A tryptophan on a strand, just past three consecutive lysines, marks the site where an antibody Fv meets its target, an antibiotic biosynthesis monooxygenase from Pseudomonadota.

Target: MYAVTVLFDIRPEYESNFEARVVRQAAESLDLEPGCRVFDVCRDEDQRNRFFLYEIYDDDDAFRAHLESNHFQAFDDDIRAWVLKKKVWTYRRLRPLG

Starting design: VH: QVQLVQSGAEVKKPGASVKVSCKASGYDVRKANFHWVRQAPGQGLEWMGETLPVGISATYNEKFKGKATMTRDTSTSTAYMELSSLRSEDTAVYYCTIELKMQDYLQYWGQGTLVTVSS VL: DIVMTQTPLSLSVTPGQPASISCRSSQSLLSGDGNYELEWYLQKPGQSPKLLIYKASNRSSGVPDRFSGSGSGTGFTLKISRVEAEDVGVYYCFQSVQYPYTFGGGTKLEIK

This is the structural model for those sequences.
């Protein structure tokens, strides 16, 4: 399994808009992408403008399909002006196997 | 022993485009962010944008949005920056620089690529 | 955009004497992970920039211990305890706490 972590720092005036939009994106990825297994959205309890995403895909091709999807590209466009900083890291998930 | 080697100097006419390459060695580029930095003659450094580790995703300084297109090819460990509709004010040295996984700072720099735009 | 203001613009120093370069940001450079996202670079004549200090106070590998960084919030300082001829060039501070990432205007160091 291919793990992806995303860290977003969001402009404070758009925190609620981003939360709603990224939760919708998580649902769309799980519903529309057969290769998307997990899409967890977390919000920092102290720094309220910071969000953490934990995503699991079948492999790197499945993650590429996610990035190329119309629904992701729409999400990326919608949020672009709200983002202060974005970090993306990728991992091979060693446990659980699958 | 991370090294970044950029493509050679270019001379272009206004309206043309140029594609600068940056080949990395000594590190798995799937774990790194490539950044691009501009330095106009006699001027300081200016951050242009970055590419994320995978996919077609890039984040641009708004000043260069529509002017610059940043891509990468992980199979060749090479990052690219294309500048379109060149004007004389695009004359500069363009640096690629790399942020390794979990570091959050620009550690290794290419040698720079001079792009000269003249009629 | 976060504005990074360096002072002085230029600095002429007798070899062996100390030097100090200031960088002030228009906003705090504190990241959510508790680090200050402030770097110092030296660009020697005709060369690409080289990392000196990362996250405000950490020396990069191979950087002599006469270089030190300090500061917090919006104010940061690069110090050279004893300037050598090889230290000539332009020093830049840099923030990566939010887009667009920005450099200071540079401080030129010369030997007197």
């Amino acid at each position: 399994m291919y793990a992806v972590t995303v860290l977003f720092d969001i402009r404070p005036e758009y925190e609620s808009n981003f939360e709603a939009r990224v939760v919708r994106q998580a649902a769309e990825s799980l519903d529309l992408e057969p290769g998307c297994r997990v899409f967890d959205v977390c919000r920092d309890e102290d720094q309220r403008n910071r969000f953490f995403l934990y995503e699991i895909y079948d492999d790197d091709d499945a993650f590429r399909a996610h990035l190329e999807s119309n629904h992701f590209q729409a999400f990326d466009d919608d949020i672009r002006a709200w983002v202060l900083k974005k970090k993306v890291w990728t991992y091979r998930r060693l446990r659980p196997l699958g | 022993q991370v090294q970044l080697v950029q493509s050679g100097a270019e001379v272009k006419k206004p309206g043309a485009s140029v594609k600068v390459s940056c080949k990395a060695s000594g590190y798995d580029v799937r774990k790194a962010n490539f950044h691009w930095v501009r330095q106009a003659p006699g001027q300081g450094l200016e951050w242009m944008g970055e590419t994320l580790p995978v996919g077609i995703s890039a984040t641009y300084n708004e000043k260069f949005k529509g002017k610059a297109t940043m891509t990468r090819d992980t199979s060749t460990s090479t990052a690219y920056m294309e500048l379109s509709s060149l004007r004389s004010e695009d004359t500069a040295v363009y640096y690629c620089t790399i942020e390794l996984k979990m570091q959050d700072y620009l550690q290794y720099w290419g040698q720079g690529t001079l792009v000269t735009v003249s009629s | 955009d976060i504005v990074m203001t360096q002072t002085p613009l230029s600095l002429s120093v007798t070899p062996g004497q100390p030097a100090s370069i200031s960088c002030r940001s228009s906003q705090s450079l504190l990241s959510g992970d508790g680090n200050y996202e402030l770097e110092w670079y030296l660009q020697k004549p005709g060369q690409s920039p080289k990392l000196l200090i990362y996250k405000a106070s950490n020396r990069s590998s191979g950087v002599p211990d006469r270089f030190s960084g300090s500061g917090s919030g919006t104010g940061f300082t690069l110090k050279i305890s004893r300037v050598e001829a090889e230290d000539v060039g332009v020093y830049y501070c840099f923030q990566s706490v939010q887009y667009p990432y920005t450099f200071g205007g540079g401080t030129k160091l010369e030997i007197k």

All structures and rankings here are computed, so they predict binding rather than measure it. Numbering runs sequentially along each chain. Antibody residues are marked heavy or light, and unmarked residues are the target's.

At the start, light CDR3 lies along L84 to K86, heavy CDR3 meets K85, K87 and W89, and heavy CDR2 reaches V88 and helix residue F63. Each trial changes the incumbent, the best design so far.

## Trial 1

Heavy L52 packs on V88, while light Y101 only grazes K85 and K87. What do heavy L52Q and light Y101F do?

Result: The design ranks better and becomes the incumbent. Heavy Q52 keeps V88 and hydrogen-bonds to the K86 backbone, and light F101 packs on K85. An amide plausibly suits the exposed strand backbone, though either change could be responsible.

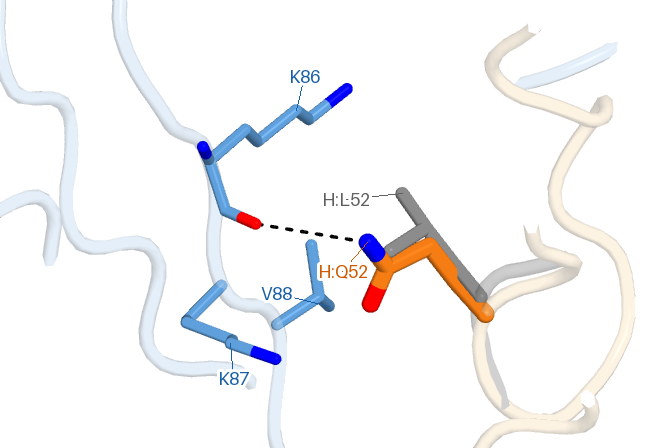
Heavy L52Q beside K86, K87 and V88, with the old side chain gray, the new one orange and target residues blue. Only one of the repeated predictions is pictured each time, with dashes for its possible hydrogen bonds; the description keeps to bonds found in a majority of the models.

## Trial 2

Light G32 makes a backbone hydrogen bond to Q47. Light Y99 packs on L84 and K85 and bonds to the L84 and K86 backbones. How do light G32H and Y99T fare?

Result: They rank far worse. Light H32 bonds to D9 and R50, but light T99 keeps only bonds to L84. Losing the ring's packing and K86 bond probably outweighs the gain.

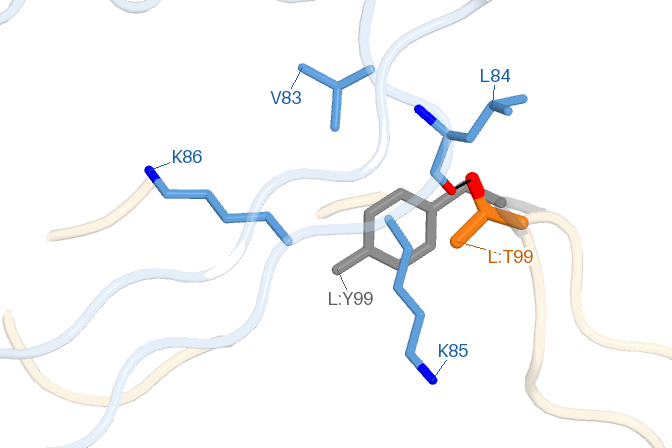
Light Y99T with V83, L84, K85 and K86.

## Trial 3

Heavy D104 forms salt bridges with K85 and K87, and light S96 bonds through its backbone to K85. What follows from heavy D104I and light S96R?

Result: A far worse ranking. Heavy I104 scarcely reaches K87, and light R96 keeps the backbone bond but brings positive charge near K87. Both changes likely suit the lysines poorly.

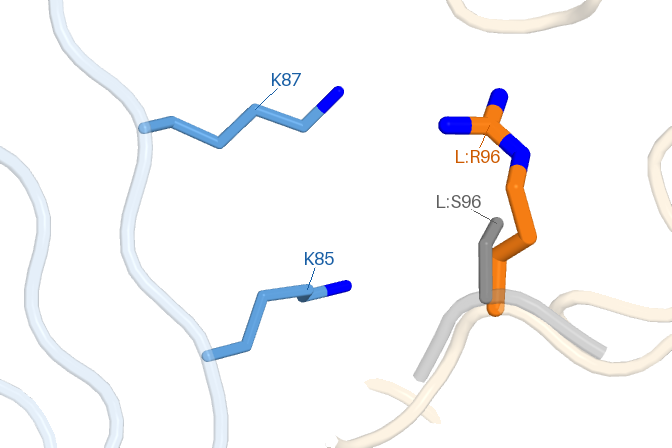
Light S96R with K85 and K87.

## Trial 4

Light G32 and S96 make backbone bonds to Q47 and K85, respectively. Where do light G32L and S96N leave the design?

Result: It ranks better, and both changes stay. Light L32 packs on D9, Q47 and R50, light N96 keeps the K85 bond, and light D33 gains a salt bridge with R50. The wider contact around R50 may explain the gain.

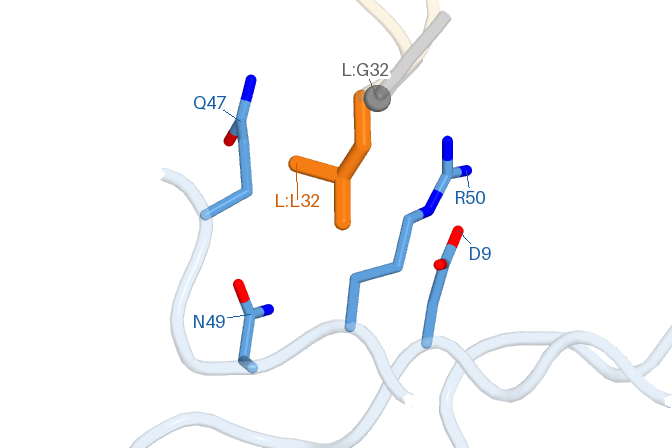
Light G32L with D9, Q47, N49 and R50.

## Trial 5

Heavy E99 pairs with K87, and light L32 rests on D9, Q47 and R50. What happens with heavy E99Y and light L32I?

Result: The pair ranks far worse. Light I32 keeps the same partners, but heavy Y99 makes no steady contact, and heavy D104 loses its bridge to K85. Weaker charge pairing is the likelier cause.

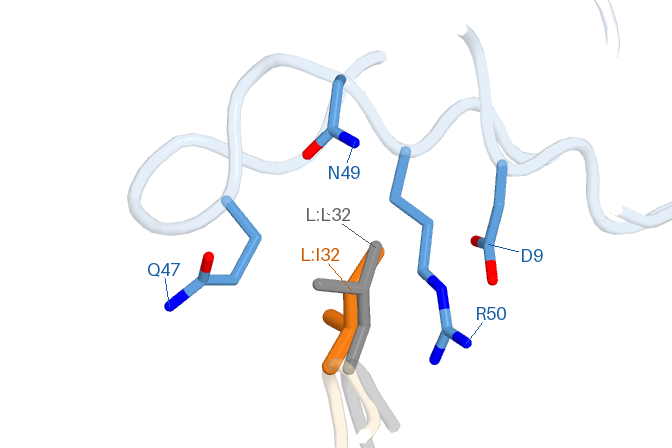
Light L32I with D9, Q47, N49 and R50.

## Trial 6

Heavy I56 packs on helix residue L67, while light N35 has no steady target contact. How do heavy I56Y and light N35D compare?

Result: This design ranks better and takes over as incumbent. Heavy Y56 packs on and hydrogen-bonds to R64, while light D35 still lacks steady contact. The tyrosine's reach may help, though added negative charge could too.

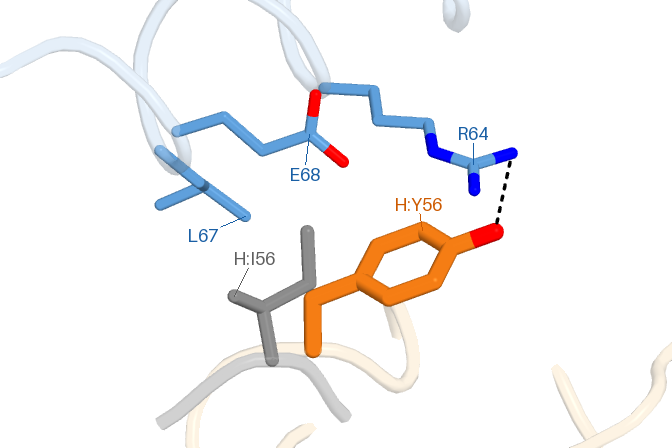
Heavy I56Y with R64, L67 and E68.

## Trial 7

Light L32 touches D9, Q47, N49 and R50, and light Y99 covers V83 to K85 and bonds to K86. What comes of light L32H and Y99I?

Result: The design ranks far worse. Light H32 bonds to D9 and packs on Q47 and R50. Light I99 holds V83 and L84 but loses K85 and K86, suggesting that a shorter hydrophobic side chain cannot replace tyrosine.

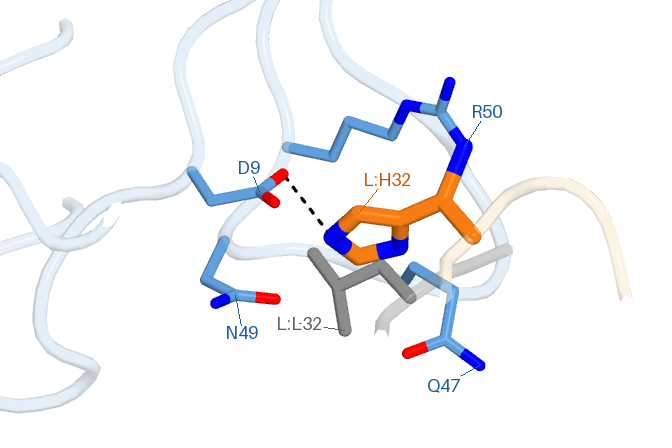
Light L32H with D9, Q47, N49 and R50.

## Trial 8

Heavy P53 packs on V88, and heavy S57 has no steady partner. What is the effect of heavy P53L and S57P?

Result: Together they rank better and are carried forward. Heavy L53 spans F63, V88 and T90, and heavy P57 packs on F72 and D76. Heavy Y56 gains F63, K86 and V88, although heavy Q52 and V54 lose some packing. The loop seems to fit better between strand and helices.

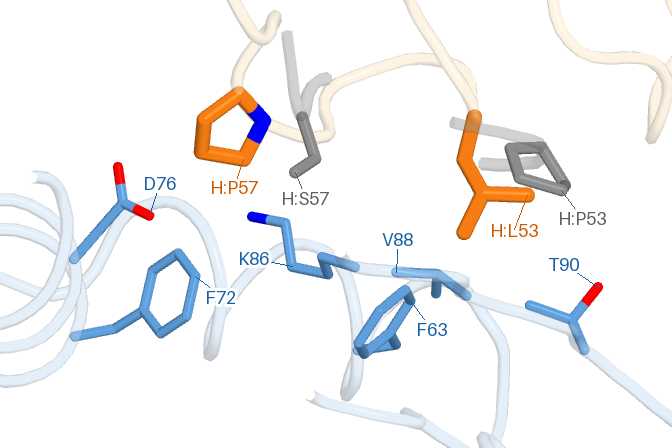
Heavy P53L and S57P with F63, F72, D76, K86, V88 and T90.

## Trial 9

Heavy P57 lies against F72 and D76, and light F101 against K85. How does the design respond to heavy P57G and light F101S?

Result: It ranks far worse. Heavy G57 has no steady contact, light S101 just brushes K85, and light N96 loses its K85 bond. Both smaller residues give up packing, and glycine may also loosen the loop.

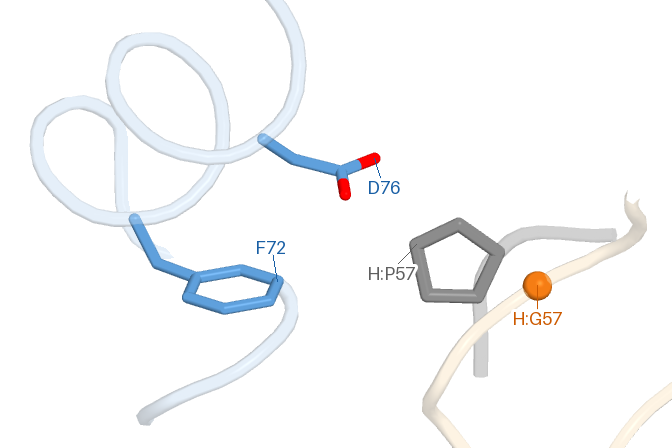
Heavy P57G with F72 and D76.

## Trial 10

Heavy D104 bridges K85 and K87, while light L32 packs on D9, Q47 and R50. What do heavy D104L and light L32Y bring?

Result: Far worse is the ranking here. Heavy L104 merely packs on K87, light Y32 keeps only R50, and light D33 loses its salt bridge. A new bridge from heavy E50 to K87 apparently cannot cover these losses.

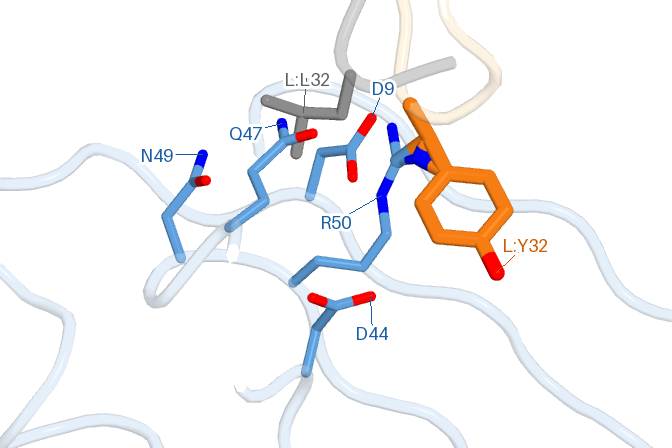
Light L32Y with D9, D44, Q47, N49 and R50.

## Trial 11

Heavy Y56 packs on F63, L67, K86 and V88, and light Y99 lies along V83 to K86. What about heavy Y56I with light Y99D?

Result: The combination ranks far worse. Its placement on the target is too uncertain to read contacts from. Earlier incumbents tolerated heavy I56, which casts more suspicion on light D99.

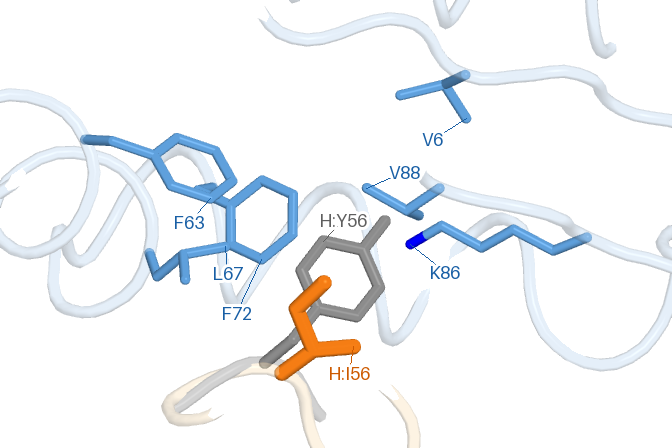
Heavy Y56I with V6, F63, L67, F72, K86 and V88.

## Trial 12

Light L32 sits on D9, Q47 and R50, and light Y99 bonds to the K86 backbone. How do light L32F and Y99W rank?

Result: They rank worse. Light F32 loses D9. Light W99 packs from V83 to K86 but lacks the K86 hydrogen bond, hinting that tyrosine's hydroxyl matters as well as its ring.

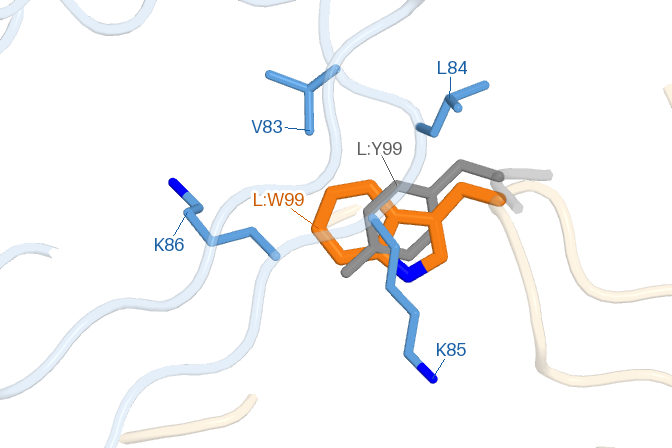
Light Y99W with V83, L84, K85 and K86.

## Trial 13

Heavy Y56 touches F63, L67, K86 and V88, and heavy M102 packs on W89. What do heavy Y56V and M102G do?

Result: The design ranks worse. Heavy V56 keeps only V88, heavy G102 leaves W89, and heavy L53 loses F63. Reduced hydrophobic packing is the probable cost.

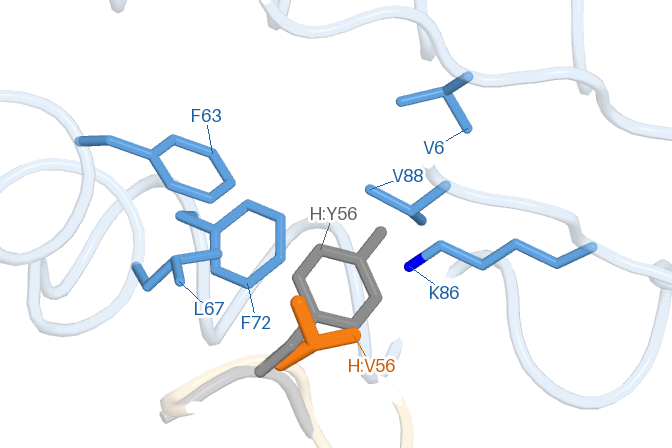
Heavy Y56V with V6, F63, L67, F72, K86 and V88.

## Trial 14

Light L32 meets D9, Q47 and R50, and light F101 packs on K85. Where do light L32P and F101Y land?

Result: They rank worse than the incumbent. Light P32 keeps the same partners, while light Y101 only skims K85, as it did originally. That looser contact may matter, as may proline's constraint on the backbone.

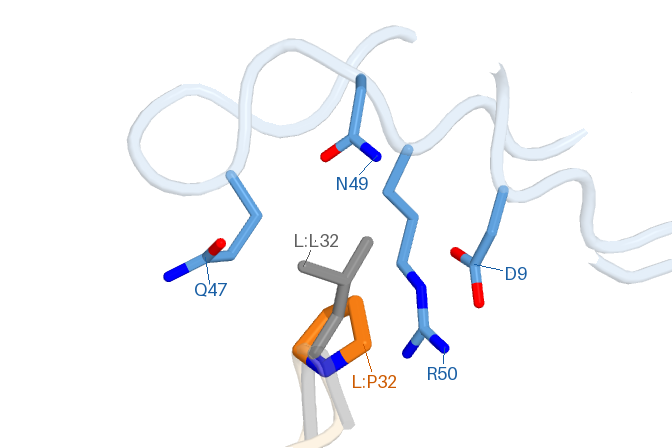
Light L32P with D9, Q47, N49 and R50.

## Trial 15

Heavy V54 makes only faint contact with L67, while light L32 packs on D9, Q47 and R50. What follows from heavy V54A and light L32V?

Result: A worse ranking. Light V32 keeps its partners and heavy A54 packs on F63, but heavy L53 and Y56 both lose F63. With other contacts gained nearby, the cause is unclear.

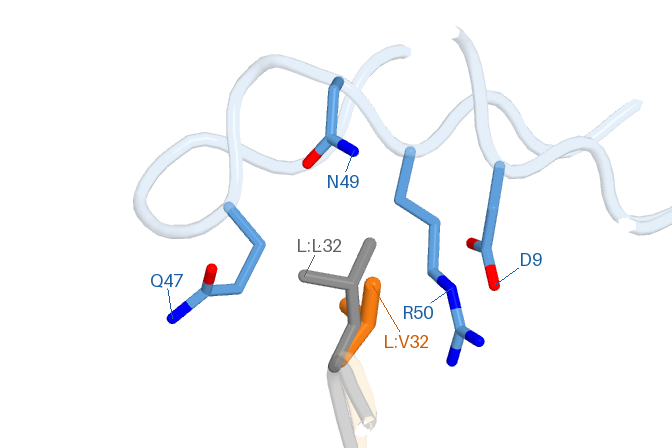
Light L32V with D9, Q47, N49 and R50.

## What the target wants

The best design comes from trial 8 and ranks far better than the start, with a confidently predicted interface. It carries heavy L52Q, P53L, I56Y and S57P, and light G32L, N35D, S96N and Y101F.

Final design: VH: QVQLVQSGAEVKKPGASVKVSCKASGYDVRKANFHWVRQAPGQGLEWMGETQLVGYPATYNEKFKGKATMTRDTSTSTAYMELSSLRSEDTAVYYCTIELKMQDYLQYWGQGTLVTVSS VL: DIVMTQTPLSLSVTPGQPASISCRSSQSLLSLDGDYELEWYLQKPGQSPKLLIYKASNRSSGVPDRFSGSGSGTGFTLKISRVEAEDVGVYYCFQNVQYPFTFGGGTKLEIK

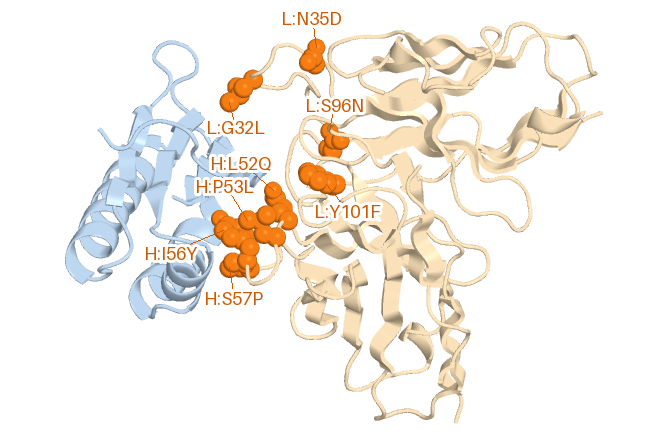
The whole final complex, with the target pale blue, the binder pale orange and side chains that differ from the start shown as orange spheres.

Because the changes came in pairs, each position's importance is an inference. Along the strand, the predictions favor acids near K85 and K87, at heavy D104 and probably heavy E99, although the latter's bridge is not seen in the final model. They favor backbone hydrogen bonds from light Y99 and heavy Q52, with light F101 packing on K85 and heavy M102 on W89.

Between V88 and the helices, they favor the packing of heavy L53, Y56 and P57. Near R50, they favor leucine at light 32 beside the acidic light D33.

The predictions argue against removing those acids, adding positive charge near K87, replacing light Y99, or shrinking the side chains that cover F63, F72, K85 and W89.